# A nanobody against a DUF721 domain-containing protein

Target, a DUF721 domain-containing protein from Bacteroidales: MKRTDPEKIGDVLRQTLSNSGLTDRLYETRAINLWPSVVGDEIAALSSRPMIFKRIMTVYVRNAALRQELNMSRSSLVKIINETLGREVITDIRFR

Starting nanobody, numbered sequentially along its chain: EVQLVESGGGLVQAGGSLRLSCVASGISFDSLSMAWYRQPPGNERDWVATIFPSFTKYADSVKGRFTVSRDNAKNTLYLQMNSLEPEDTATYYCWDQLNKIWGQGTLVTVSS

Here is the predicted structure of the unmutated complex.
């Protein structure tokens, strides 16, 4: 049936220690990993792996035209990411 | 359950036009990114275009000839293909990037 899943270890710690910092980091990792599914593999390949700090997702995009177009979609992208995860993980995305 | 159904494929002469449709159920188009891919006979699937709520990005090979649009009230994604070339012959698929769901495909054949 199983080997211990890293997600299950985090859940056990949450139940016994009540550590909201571990939960936040878990959801941040999920949001980062969701990025290729949100924008598609082709656009994800033109961008860096996202980073999250203080609920702001930062993504580097070399192509200036694509960066400008992504900036115009920021509120939609934040909404899609948070709704998919069922939690307000990020409040903004910055494309640099 | 998310389902995608493409239609509108067929035989068309070079220089002609064709409009493909992709009807989605189980999702709302206004909150998701969708894409068109195509698979030429005997080849791998190639990316054609990705549409977001506010913009569309196209593969260089189709830019200027193909236009993606959507009708959110009908949950339908369109691919308008103009100035078709024999190299555009392929089965065209719509793709839900978030849910990882392909449509069944619709065949487009461009004769010279």

All structures and binding changes described here were computed, and none was measured.

## CDR3 and the CDR2 loop

The first design put histidine in place of the binder's Leu98, in CDR3. Predicted affinity fell. Leucine had packed against target Ser37 and Val38, whereas the histidine variant could not be placed reliably. A polar ring probably suited this spot less well than an aliphatic side chain.

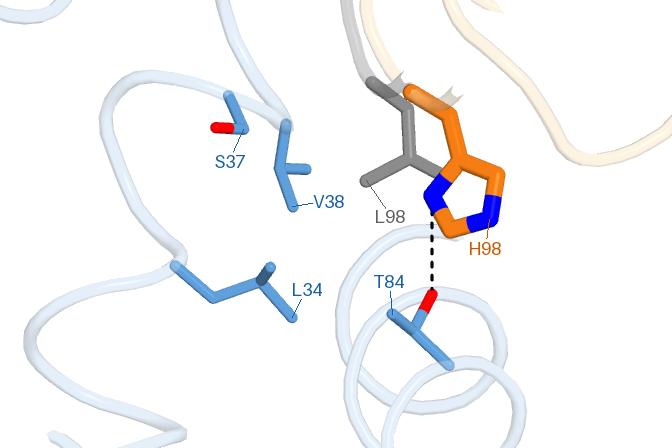
Histidine (orange) in place of Leu98 (gray), with target Leu34, Ser37, Val38 and Thr84 in blue. Here and below, any dashes link polar atoms that lie close in one sampled model; only those that persist from model to model count as bonds in the text.

Tyrosine in place of Ser54 and lysine in place of Phe55, both in CDR2, brought a large predicted loss. Serine had hydrogen-bonded to target Ser73, and phenylalanine had covered target Leu66, Glu69 and Leu70. No dependable pose emerged. Either crowding at 54 or a charge against the leucines could have been responsible.

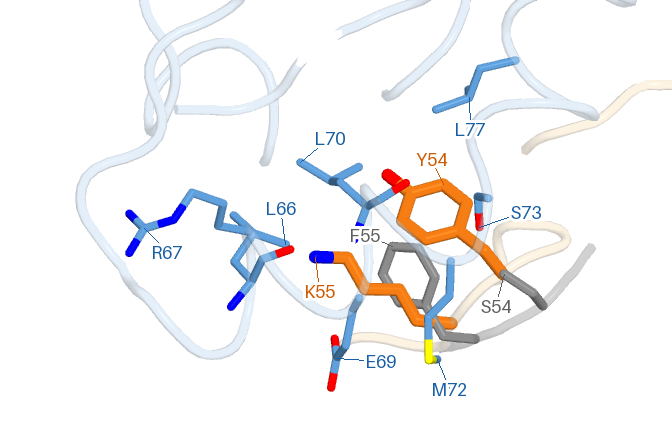
Tyr54 and Lys55 laid onto the earlier pose, near target Leu66, Glu69, Leu70 and Ser73.

Isoleucine in place of CDR2's Thr50, with lysine in place of CDR3's Gln97, was disfavored by the calculation. Threonine had only grazed target Val39 and Glu42, and glutamine the stretch from Ser37 to Asp41. The variant's pose was uncertain, and those faint contacts did not explain the loss.

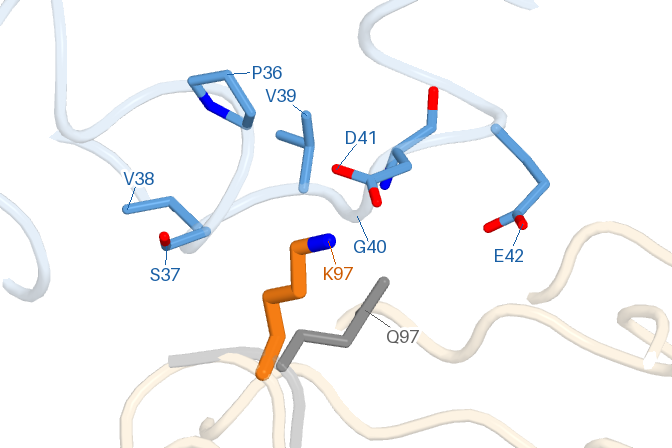
Lysine in place of Gln97, laid onto the earlier pose beside target Ser37 to Asp41.

With asparagine in place of Gln97 and histidine in place of Asn99, predicted affinity rose. The shorter amide at 97 settled against target Gly40, a loop residue with no side chain to block a close approach. Position 99 had no lasting target contact before or after. This pointed to Asn97, though the mutations were not tested apart. Both were carried forward in the best design so far.

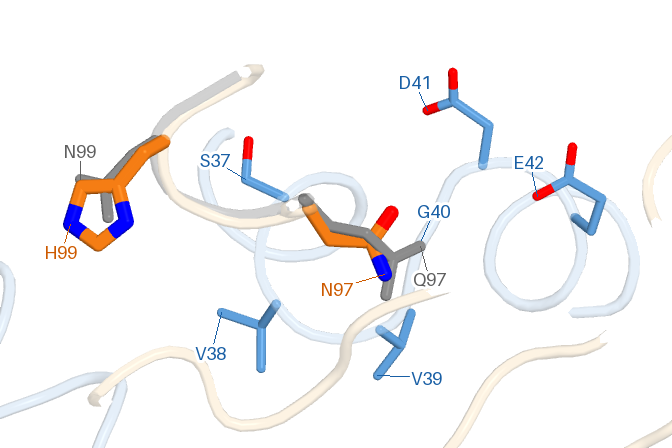
Asn97 and His99, with target Ser37 to Glu42, including Gly40.

## CDR1 and CDR2 against the target helices

Aspartate in place of CDR1's Ser33, together with tryptophan in place of Ser54, was expected to hurt greatly. The serines had hydrogen-bonded to the backbone of target Val38 and to target Ser73, respectively, and the variant had no trustworthy pose. Aspartate normally cannot donate a hydrogen bond as serine does, and tryptophan needs far more room, so either might have interfered.

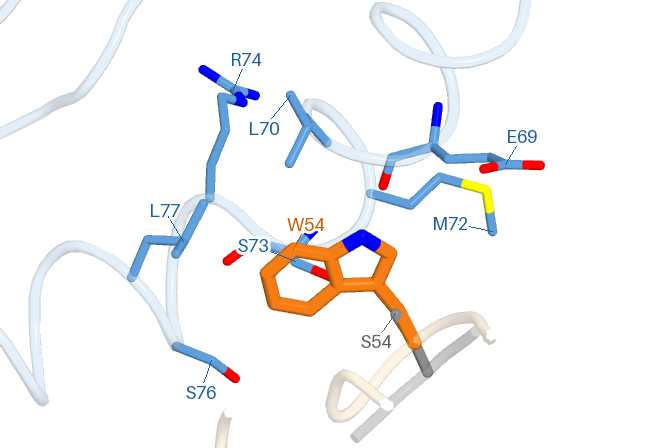
Tryptophan in place of Ser54, laid onto the earlier pose near target Glu69, Ser73 and Leu77.

Leucine in place of CDR2's Phe52 and tyrosine in place of Phe55 left predicted affinity about level. Leucine only brushed target Val39 and Ile43, where phenylalanine had packed. The ring at 55 moved from target Glu69 and Leu70 to Leu66 and Glu69, and the binder's Ser54 lost its bond to Ser73. Keeping both side chains largely hydrophobic may have made the pair tolerable, but it was not retained.

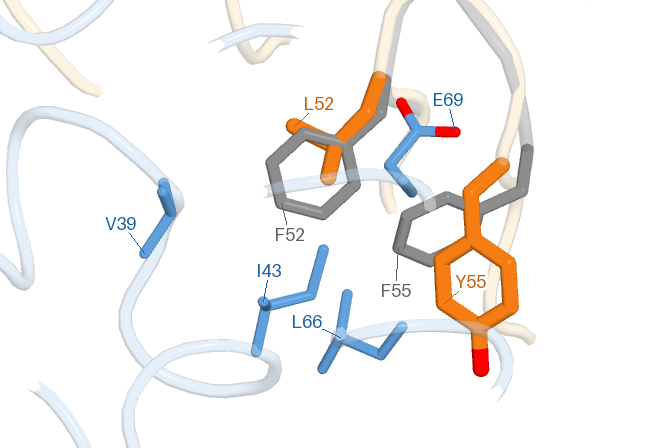
Leu52 and Tyr55 with target Val39, Ile43, Leu66 and Glu69, the old binder laid onto the new pose.

Glycine in place of Ser33 produced a predicted loss. The hydrogen bond to the backbone of target Val38 disappeared, leaving only a glancing contact. Since this mutation came alone, it suggested that the small hydroxyl side chain was doing useful work.

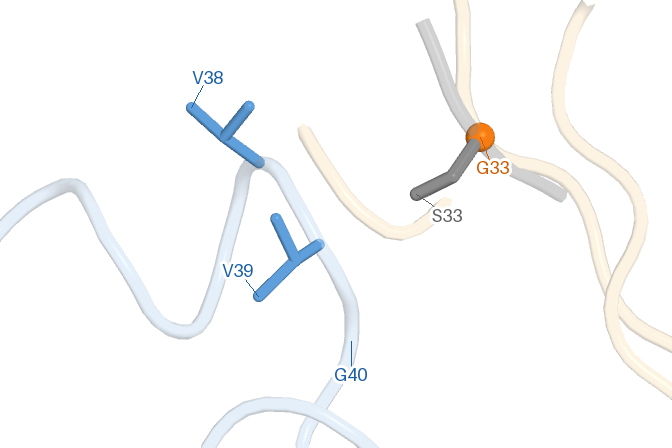
Glycine in place of Ser33, beside target Val38, Val39 and Gly40.

The calculation was essentially indifferent to glutamate in place of Asp30 and arginine in place of Leu32, both in CDR1. Neither acid at 30 held a target contact. Arginine largely gave up leucine's packing on target Ile80, but the binder's Leu98 picked up that residue, perhaps compensating. The best design so far stayed unchanged.

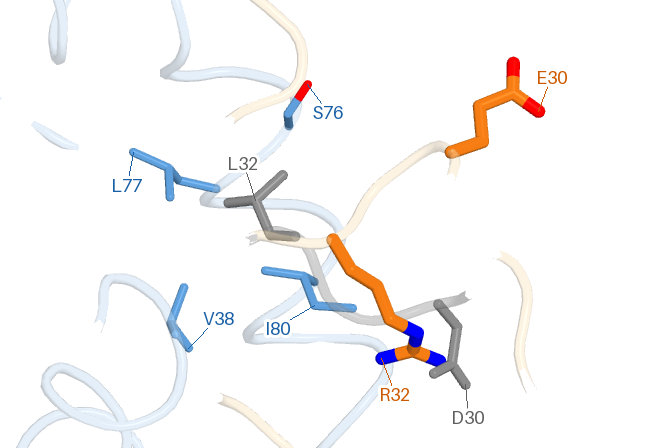
Glu30 and Arg32, with target Val38, Ser76, Leu77 and Ile80.

## The CDR2 turn and CDR3

Predicted affinity fell sharply with tyrosine in place of Phe52 and lysine in place of Asn97. Phenylalanine had rested on target Val39 and Ile43, and asparagine on Gly40, but the new complex could not be modelled with confidence. Both designs containing Lys97 had now fared badly, hinting that a long, charged side chain fitted poorly there, although each carried another mutation.

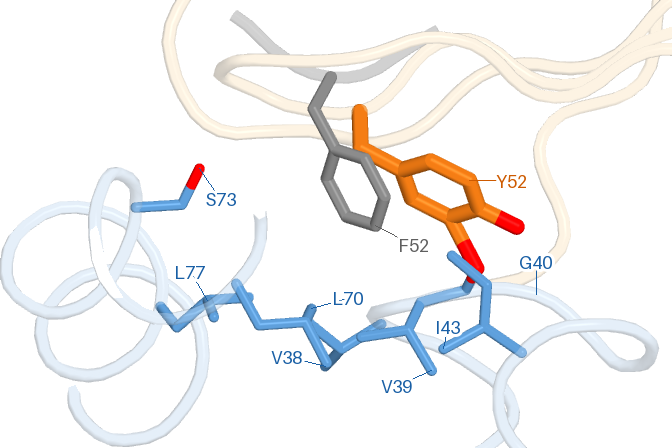
Tyrosine in place of Phe52, near target Val39, Ile43, Leu70 and Ser73.

A design with isoleucine in place of both Ser54 and Leu98 was expected to be a much weaker binder. Ser54 had bonded to target Ser73, while Leu98 had packed on target Ser37 and shared a backbone hydrogen bond with it. The variant found no convincing pose. Isoleucine branches close to the backbone and might have crowded either site; at 54 it also removed the hydroxyl.

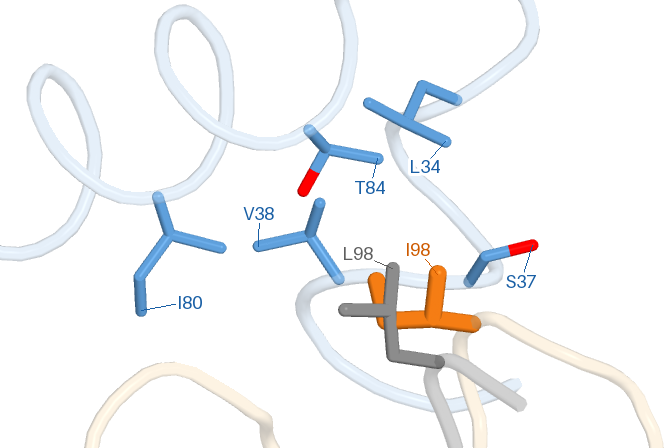
Isoleucine in place of Leu98, near target Leu34, Ser37, Val38 and Ile80.

Glycine in place of Pro53, in CDR2, gave a large predicted gain. Proline had hardly touched target Ser76, and glycine hardly touched Glu69, but the whole pose shifted. The binder's Phe52 now packed on Glu69, and the backbone of Ser54 hydrogen-bonded to it. Ser33 traded its bond to the backbone of target Val38 for one to Val39, while the binder's framework Tyr37 let go of target Glu42. Removing proline's rigid ring probably let the loop seat better. This became the best design so far.

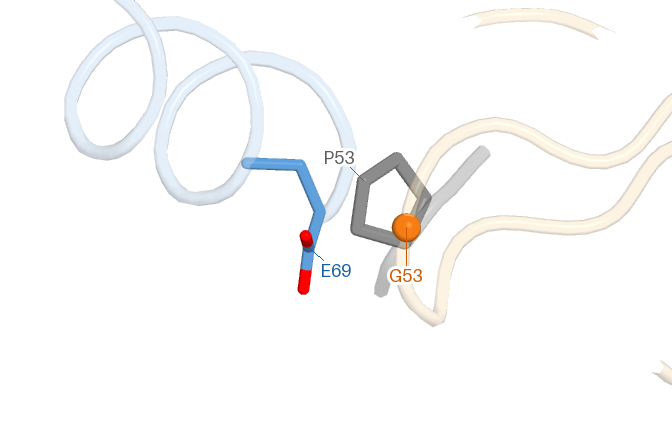
Glycine in place of Pro53 near target Glu69, with the old binder laid onto the new pose.

## The surface around target Val38 and Val39

Proline in place of Leu32 and leucine in place of Phe52 were favored by the calculation. Proline kept leucine's contacts with target Leu77 and Ile80 and added Val38. Leu52 lay on target Val39, Ile43 and Leu70, a more uniformly hydrophobic set than phenylalanine's Ile43, Glu69, Leu70 and Ser73. The binder's Ser33 regained its bond to Val38 and packed on Val39, and Phe55 reached target Asn63.

Closer nonpolar packing apparently outweighed the loss of a salt bridge from binder Lys57 to target Glu42, and of Asn97's bonds to the backbone of target Ser37 and Val38. Both mutations joined the best design so far, their separate contributions unresolved.

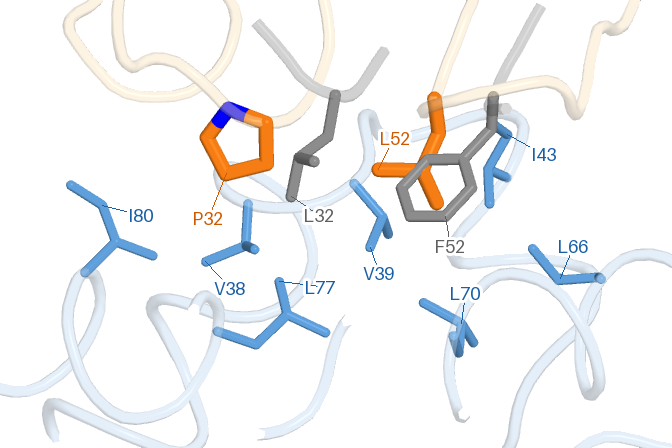
Pro32 and Leu52, with target Val38, Val39, Ile43, Leu70, Leu77 and Ile80.

Threonine in place of Pro32 was strongly disfavored by the calculation. Where proline had packed on target Val38, Leu77 and Ile80, threonine made no persistent contact. The binder's Ser33 lost its bond to Val38, and both Ser33 and Leu52 lost their packing on Val39. New bonds from binder Asn97 and Lys100 to the target backbone did not make up for this. Proline seemed both to cover the patch and to position its neighbors.

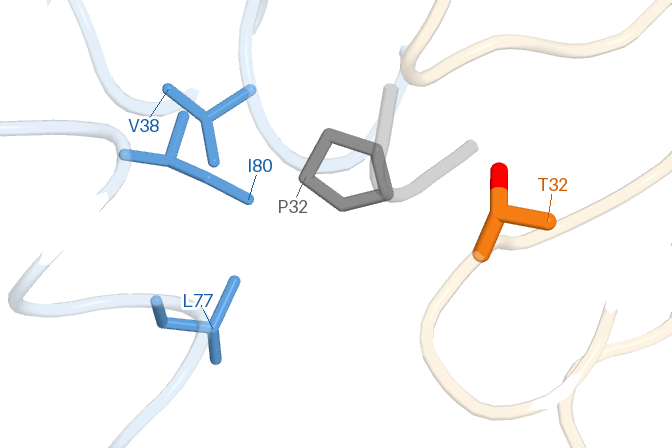
Threonine in place of Pro32, with target Val38, Leu77 and Ile80.

Proline in place of Gly53 and glutamine in place of Asn97, both reversions, caused a steep drop in predicted affinity. Proline packed on target Ser76, whereas glycine had grazed Glu69. Glutamine kept the contact with target Gly40, added Ser37 and hydrogen-bonded to Asp41. Although the binder's Ser54 recovered its bond to Ser73, Pro32 left target Leu77, Thr50 left Ile43, and Ser33 lost its bond to Val39. The result agreed with the earlier benefit of Gly53, but glutamine may have contributed.

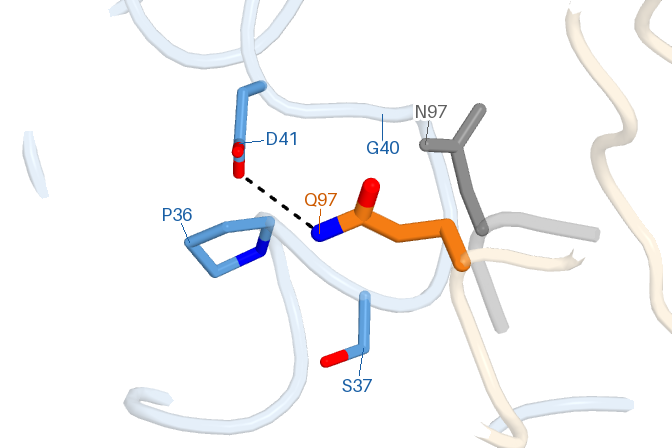
Glutamine in place of Asn97, beside target Pro36, Ser37, Gly40 and Asp41.

Leucine in place of Pro32, again with glutamine in place of Asn97, was expected to hurt. Leucine held target Leu77 and Ile80 but missed Val38. Glutamine packed on Val39 as well as Gly40 and bonded to the backbone of Ser37, and the binder's Lys57 regained its salt bridge. As with threonine at 32, however, Ser33 lost its bond to Val38, and Ser33 and Leu52 lost their packing on Val39. That recurring pattern suggested a role for proline, without ruling out a cost from glutamine.

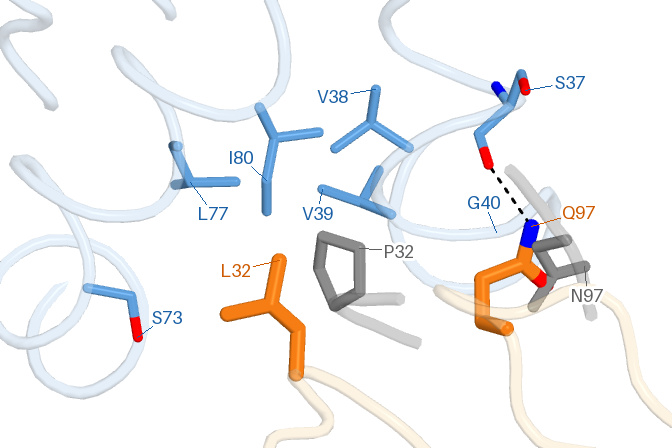
Leu32 and Gln97, with target Ser37 to Gly40, Leu77 and Ile80.

Histidine in place of Thr50 and tyrosine in place of Leu52 made little difference to predicted affinity. Histidine added target Glu42 to threonine's contact with Ile43. Tyrosine kept leucine's partners, spread onto Leu66, Glu69 and Ser73, and hydrogen-bonded to Ser73. The binder's Lys57 and Asn97 also gained polar contacts. However, Pro32 came off target Val38 and Leu77, and Ser33 lost its bond to Val38, so gains and losses may have cancelled. Tyrosine could evidently be accommodated in this setting, but the pair was not kept.

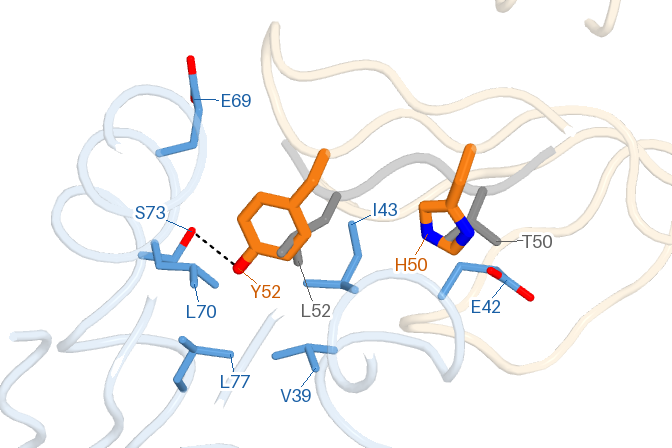
His50 and Tyr52, with target Val39, Glu42, Ile43, Glu69, Leu70 and Ser73.

## The interface as a whole

The best design overall carried Pro32, Leu52, Gly53, Asn97 and His99. It had a confidently modelled interface and was expected to be a much stronger binder than the starting nanobody.

Final sequence: EVQLVESGGGLVQAGGSLRLSCVASGISFDSPSMAWYRQPPGNERDWVATILGSFTKYADSVKGRFTVSRDNAKNTLYLQMNSLEPEDTATYYCWDNLHKIWGQGTLVTVSS

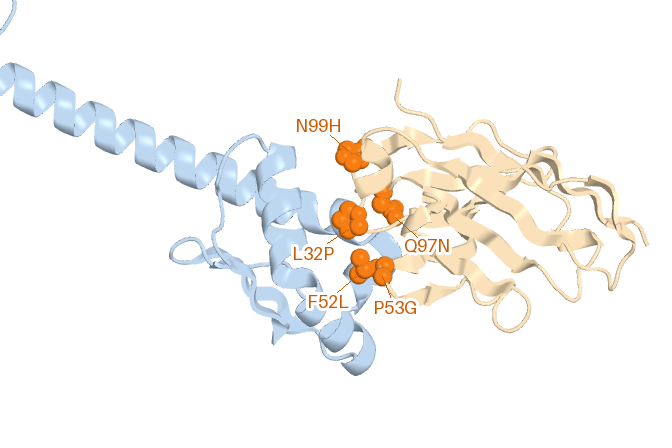
The final complex, with the target pale blue, the binder pale orange and the side chains that differ from the start as orange spheres.

The predictions favored nonpolar cover for this target's helices. Binder Pro32 lay on target Val38, Leu77 and Ile80, and Leu98 on Leu34, Ser37, Val38 and Ile80. Leu52 covered Val39, Ile43 and Leu70, though aromatic residues could also serve there. An aromatic ring suited position 55, where phenylalanine spanned target Ile43, Leu46 and the region from Asn63 to Glu69.

Between these patches, the predictions favored small residues: binder Ser33 bonding to the backbone of target Val38 and Val39, Gly53 in the CDR2 turn, Ser54 bonding to Glu69, and Asn97 against Gly40. Binder Trp47, Thr50 and Lys57 added packing around target Glu42, Ile43 and Leu46, while Lys100 bonded to Ser37.

Single mutations argued against threonine at 32, glycine at 33, proline at 53 and histidine at 98. Paired mutations cautioned, less firmly, against larger residues at 54, aspartate at 33, isoleucine at 98, and lysine at 55 or 97. Extra hydrogen bonds or salt bridges brought no predicted gain when they came at the expense of the close fit of CDR1 against the target.